# Minibinder variants against a DUF3846 domain-containing protein

The target was a DUF3846 domain-containing protein.

Target sequence: MARIEVHPDRVVVRLTASERALALRRRDVVISREAITSAVITDDPWVWLRGVRAFGAHLPRRLALGTWRSLGGRDFIVARSGRPAIVIDLDAPNGAETEPGWVAEYDDFARVILSTSHASELITALRLSDGDDVFTADTDD

Starting binder: DELYFYFFGPPISDEQQRQKLIEKIKLFKRFYRSAKSPNDKEFNKEIIKGMEKALKTGKFEFIPPPQ

Predicted structure:
Amino acid sequence: MARIEVHPDRVVVRLTASERALALRRRDVVISREAITSAVITDDPWVWLRGVRAFGAHLPRRLALGTWRSLGGRDFIVARSGRPAIVIDLDAPNGAETEPGWVAEYDDFARVILSTSHASELITALRLSDGDDVFTADTDD
Amino acid sequence: DELYFYFFGPPISDEQQRQKLIEKIKLFKRFYRSAKSPNDKEFNKEIIKGMEKALKTGKFEFIPPPQ
């Protein structure tokens, strides 16, 4: 299952090969910690899905992997039934990936939803701003 | 329930969609064999079962991206 890493400046969602194949995404998801505006735990990630499915795979109420698109931007989802999820909202930065050849340091997702049994530990790690340690949690339990 | 794949490219025929699903099943069987953790093996096994059921029942669709 995907790993979630909390670094001093970023959160990295490291996808497995099978998750990349389902989500149609070759690289890990990297979001700015500074851009995070909220993080909540839910037992029902399906009600947090919004907009239209853009890329990935979907089995309604069982599995959602990939990118959803709405007027508010793009959301990245790694959600499975039978486990809690964390919903992370962001002020997505605009702009830099509009230039040819530019690779933005951070993905511009407005929301990331991740199924994980470590949601409380992840929220605690997101609130800590000091130290050089990296927090790592699997998206499965 | 119906299994959806959202992909890059033009719309494809029902026969092409069945062949793509067969190829995905083969791919995920390789992922299953190469997965090192029990959790990754169980995830791939669950996905393979879902895809095989979808192939048998016809309850799947490959959807091109919206414009």

All structures and effects described here were predicted by computer, and none was measured at the bench.

## The binder's N-terminal strand and its surroundings

Round 1 put tryptophan in place of Asp1, a binder loop residue that only grazed target Leu59 and Pro60. The predicted effect was negative. The variant could not be placed reliably on the target, so no contacts were available to explain the loss.

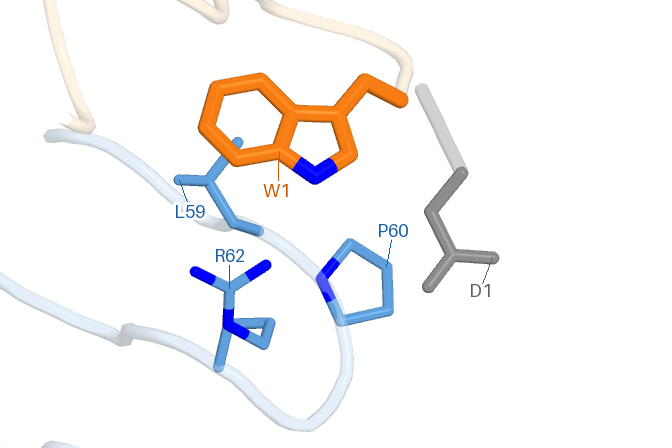
Tryptophan (orange) in place of binder Asp1 (gray), with target Leu59, Pro60 and Arg62 in blue. Throughout, dashed lines are the polar contacts of just the one model drawn; the text counts only contacts that most of the models share.

Round 2 tried serine in place of Leu3, which lay in the binder's strand against target Leu59. This had a negative predicted effect. Serine merely brushed target His58 and Leu59, binder Tyr4 traded target Pro60 for Arg53, and binder Phe5 picked up target Leu22 and Leu59. That rearrangement apparently could not compensate for losing a nonpolar contact between two leucines.

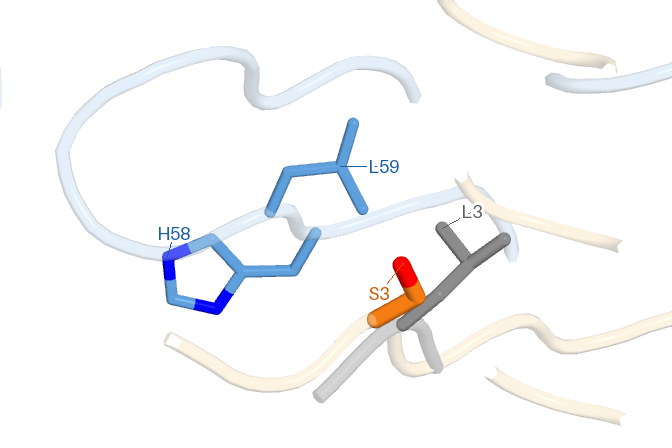
Serine in place of binder Leu3, beside target His58 and Leu59.

Round 3 combined valine in place of Phe8, which rested on target Phe55, with methionine in place of Asn39, which hydrogen-bonded to target Asp140 from the binder's second helix. Together their predicted effect was negative. Valine still reached Phe55, while methionine settled against target Thr139. Either the lost hydrogen bond or the lost aromatic ring could have been responsible.

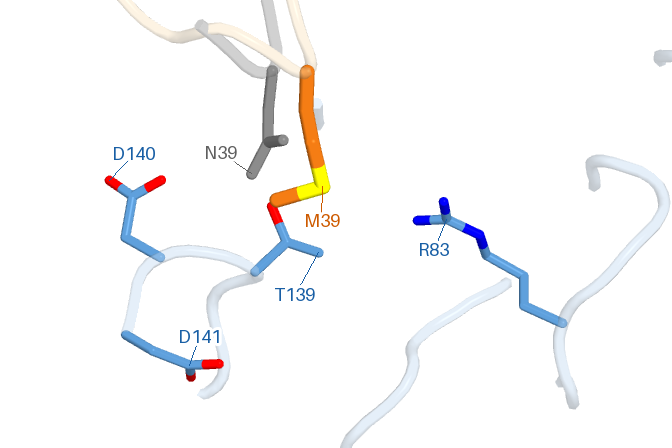
Methionine in place of binder Asn39, with target Arg83, Thr139, Asp140 and Asp141.

Valine in place of Phe8 returned in round 4, alongside histidine in place of Tyr4. That tyrosine leaned on target Pro60 and shared a backbone hydrogen bond with target His58. The predicted effect came out negative, with no dependable model of the complex, and neither replacement could be blamed alone.

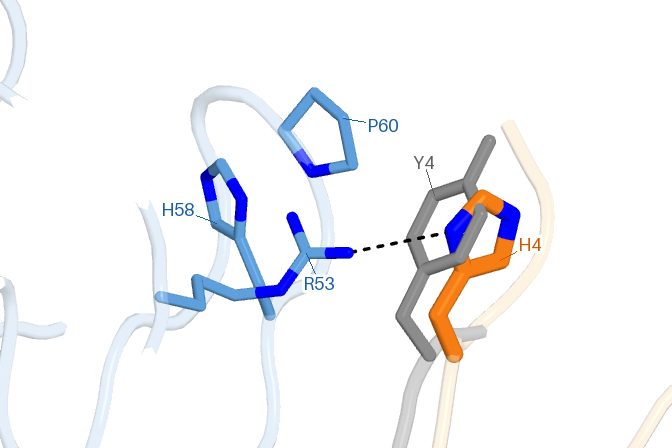
Histidine in place of binder Tyr4, near target Arg53, His58 and Pro60.

## The second helix and the chain ends

In round 5 the binder received phenylalanine in place of Ile47, a second-helix residue packed against target Leu22. The predicted effect was strongly negative. No convincing binding arrangement emerged, though a rigid ring may have been too bulky for a space that suited a branched aliphatic chain.

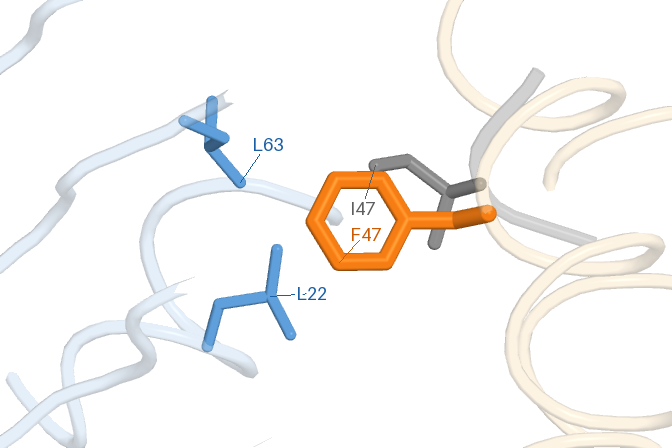
Phenylalanine in place of binder Ile47, with target Leu22 and Leu63.

Round 6 set phenylalanine in place of Gln67, the binder's C-terminal residue, which had no lasting contact with the target. Its predicted effect was negative. The ring skimmed target Arg69, while binder Tyr4 and Tyr6 lost their backbone hydrogen bonds to target His58 and Gly56, and Tyr4 left target Pro60. The loosened strand pairing probably mattered, although how the tail caused it was unclear.

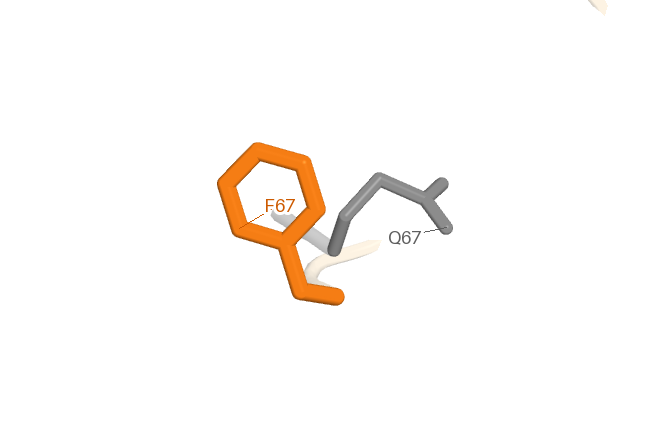
Phenylalanine in place of binder Gln67, with the old binder overlaid on the new pose.

Round 7 tested methionine in place of the same free Gln67, and the predicted effect was negative. Methionine found no steady partner either, so the contacts offered no explanation. Perhaps this chain end was better served by a polar side chain than by either hydrophobic one.

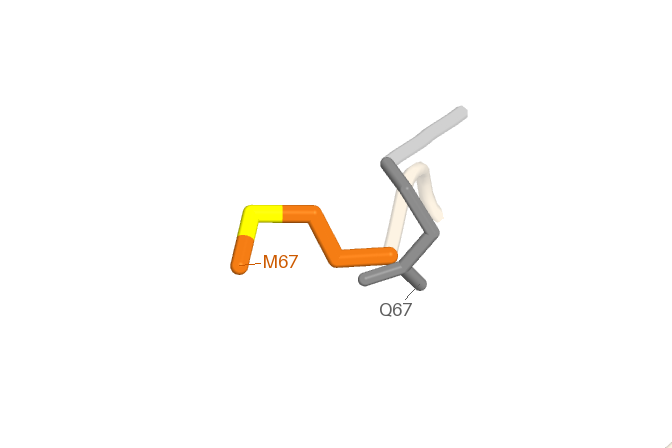
Methionine in place of binder Gln67, with no target residue near enough to show.

Round 8 introduced threonine in place of Glu2, which lightly touched target His58, Leu59 and Pro60. The predicted effect was positive, and this variant succeeded the starting binder as the parent sequence. Threonine made the same glancing contacts, while binder Ile47 gained packing against target Leu63. A beta-branched residue favors an extended backbone and may have steadied the adjoining strand.

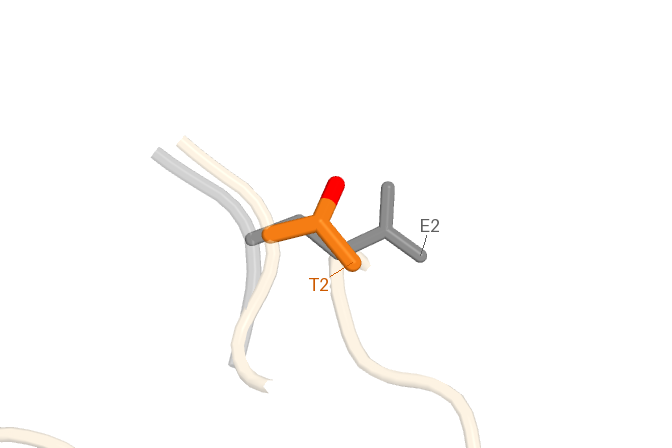
Threonine in place of binder Glu2, with no target residue close enough to draw.

## The helical face and the C-terminal loop

Round 9 paired glutamate in place of Ser34, which had no regular target partner, with aspartate in place of Asn44, which hydrogen-bonded to target Ser18. A large negative effect was predicted. The binder sat differently, with Asp44 in a salt bridge to target Arg69 and Glu34 just reaching target Leu71. The added negative charge may have disfavored the original placement, but the two replacements were not tested separately.

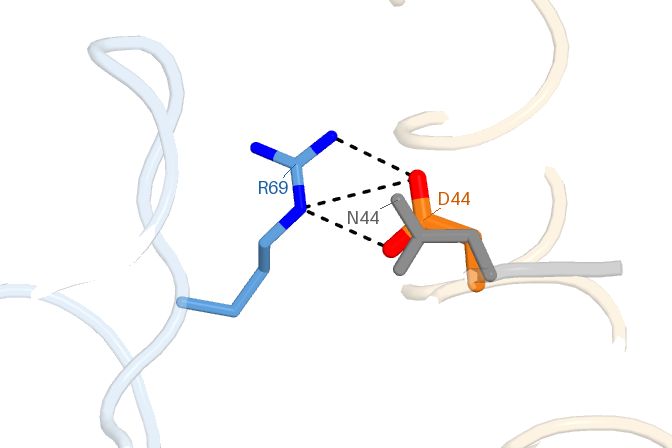
Aspartate in place of binder Asn44, with target Arg69 and the old binder overlaid on the new pose.

Round 10 used tryptophan in place of Phe43, whose ring lay against target Leu22 and Arg80. Here the predicted effect was negative. Tryptophan kept Arg80 but exchanged Leu22 for target Leu63 and Leu65, suggesting that the larger ring could not occupy the same seat.

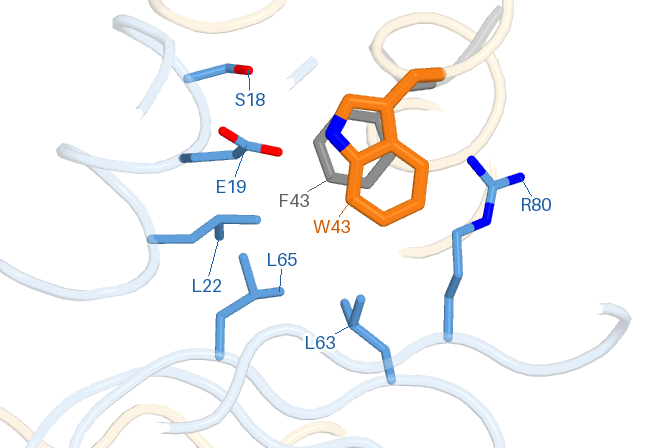
Tryptophan in place of binder Phe43, among target residues including Leu22, Leu63, Leu65 and Arg80.

Asparagine went in place of Pro65 in round 11, where the binder's C-terminal loop rested on target Phe55. The predicted effect proved positive, so Asn65 joined Thr2 in the parent sequence. Asparagine only brushed target Ala54, Phe55 and Arg69, and binder Tyr6 and Phe8 lost packing against target Gly56 and Leu24, respectively. These contacts did not account for the gain, though removing proline may have let the loop relax.

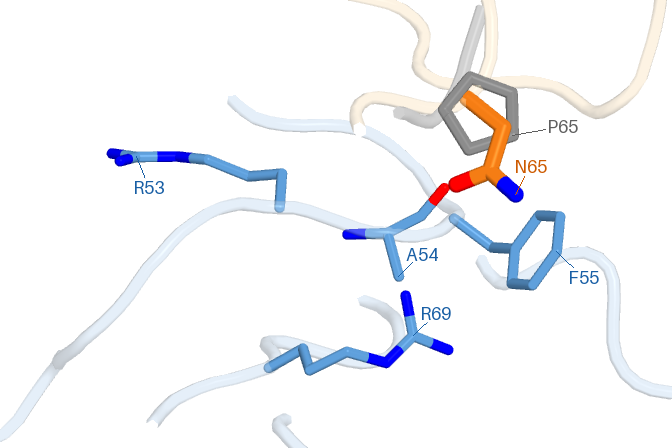
Asparagine in place of binder Pro65, near target Arg53, Ala54, Phe55 and Arg69.

## Across the strand and both helices

Round 12 brought glutamine in place of Tyr4, the partner of target His58 and Pro60, and tyrosine in place of Phe31, which covered target Ala17, Ser18 and Ala21. The pair's predicted effect was sharply negative. Gln4 gave up both old contacts and hydrogen-bonded to target Arg53, as did binder Tyr6, while Tyr31 lost Ala21. The new polar bonds seemed a poor exchange for strand pairing and close packing.

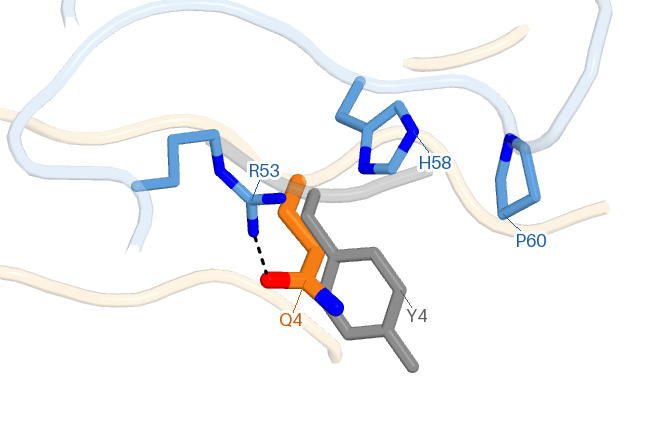
Glutamine in place of binder Tyr4, with target Arg53, His58 and Pro60.

In round 13, alanine stood in place of Asp40, which had hydrogen-bonded to the backbone of target Met1. The replacement carried a negative predicted effect. Alanine made no persistent target contact, and although binder Asn65 gained packing against target Ala54, the missing hydrogen bond was the likely cost.

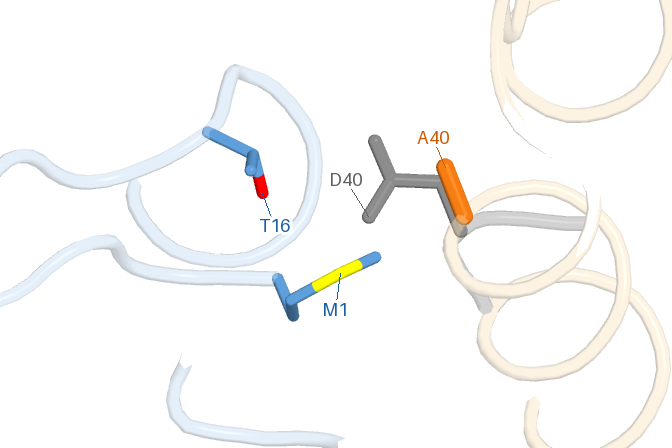
Alanine in place of binder Asp40, beside target Met1 and Thr16.

Round 14 put asparagine in place of Thr2, at the fringe of target His58, Leu59 and Pro60. The predicted effect was negative by a wide margin, and the binder's position became uncertain. Asparagine is similar in size but lacks the beta branch, which fit the idea that backbone preference mattered here.

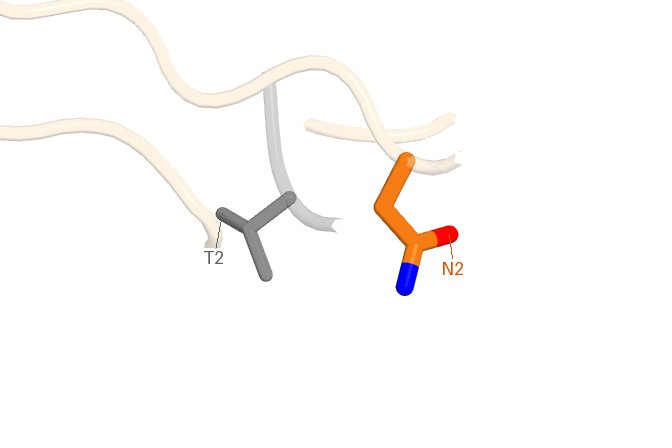
Asparagine in place of binder Thr2, with no target residue within drawing range.

Round 15 joined tyrosine in place of Phe7, which grazed target Leu24, with isoleucine in place of Gly50, which had no stable target contact. Their predicted effect was positive, and both entered the parent sequence. Tyr7 lightly touched target Leu24 and Phe55, Ile50 packed against target Leu59 and Arg62, and binder Asn39 regained its hydrogen bond to target Asp140. Isoleucine plausibly filled a gap and firmed up the helix, but its share could not be separated from tyrosine's.

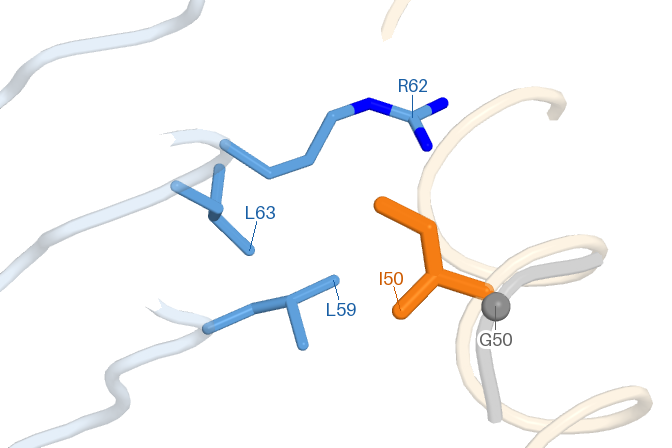
Isoleucine in place of binder Gly50, with target Leu59, Arg62 and Leu63.

Round 16 tried serine in place of Asp40 and tyrosine in place of Phe43. The aspartate bonded to the backbone of target Met1 while sitting near the like charge of target Asp140, and the phenylalanine nestled among target Met1, Ser18, Glu19, Leu22 and Arg80. The predicted effect was heavily negative, with no trustworthy placement of the binder. Losing the hydrogen bond or crowding in a hydroxyl may have outweighed any relief of charge repulsion.

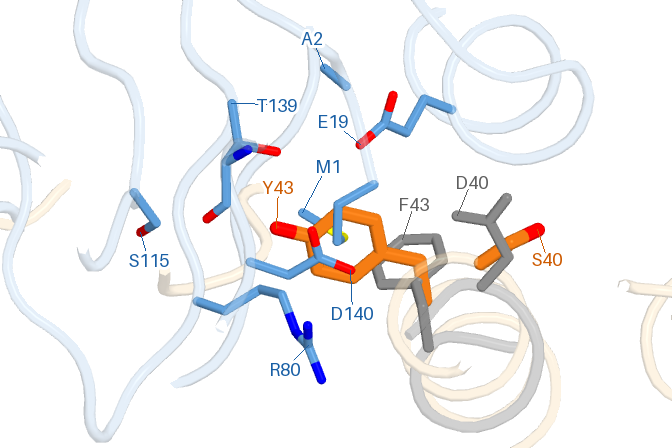
Serine in place of binder Asp40 and tyrosine in place of Phe43, overlaid on the earlier pose near target Met1, Glu19, Arg80 and Asp140.

## The interface as a whole

The best design came from round 15. It carried Thr2, Tyr7, Ile50 and Asn65, whose combined predicted effect relative to the start was strongly positive, and its interface was modelled with confidence.

Final binder: DTLYFYYFGPPISDEQQRQKLIEKIKLFKRFYRSAKSPNDKEFNKEIIKIMEKALKTGKFEFIPNPQ

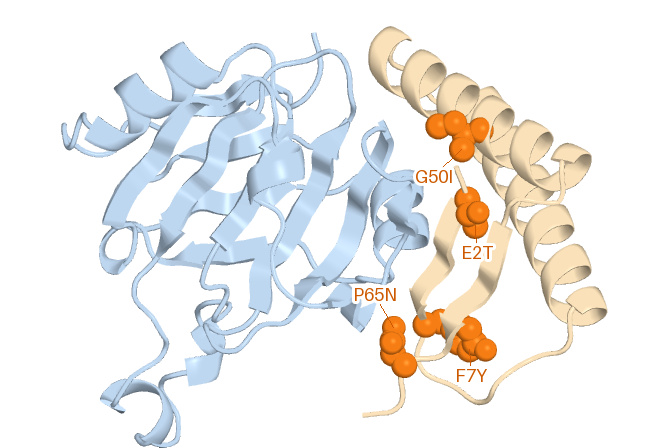
The final complex, with the target pale blue, the binder pale orange and side chains that differ from the start as orange spheres.

The predictions favored a binder strand paired through Tyr4 and Tyr6 with the backbone of target His58 and Gly56. Around it they preferred threonine at binder position 2 and leucine at 3 against target Leu59, and the best design kept aromatic rings at 4, 6 and 8 over target Pro60 and Phe55.

On the helical face, binder Phe28, Phe31, Phe43 and Ile47 covered the target helix from Ala17 to Leu22, and Ile50 extended that hydrophobic surface toward target Leu59. Polar binder side chains completed the final model: Asn39 bonded to target Asp140, Asn44 to target Ser18, and Asp40 and Asn65 to the backbone of target Met1 and Ala54. Binder Glu46 formed salt bridges with target Arg62 and Arg80, as did binder Asp1 with target Arg61.

The predictions disfavored larger side chains at binder positions 43 and 47, bulky hydrophobic residues at either chain end, and variants that gave up the strand pairing or the second helix's hydrogen bonds, even when new contacts appeared in exchange.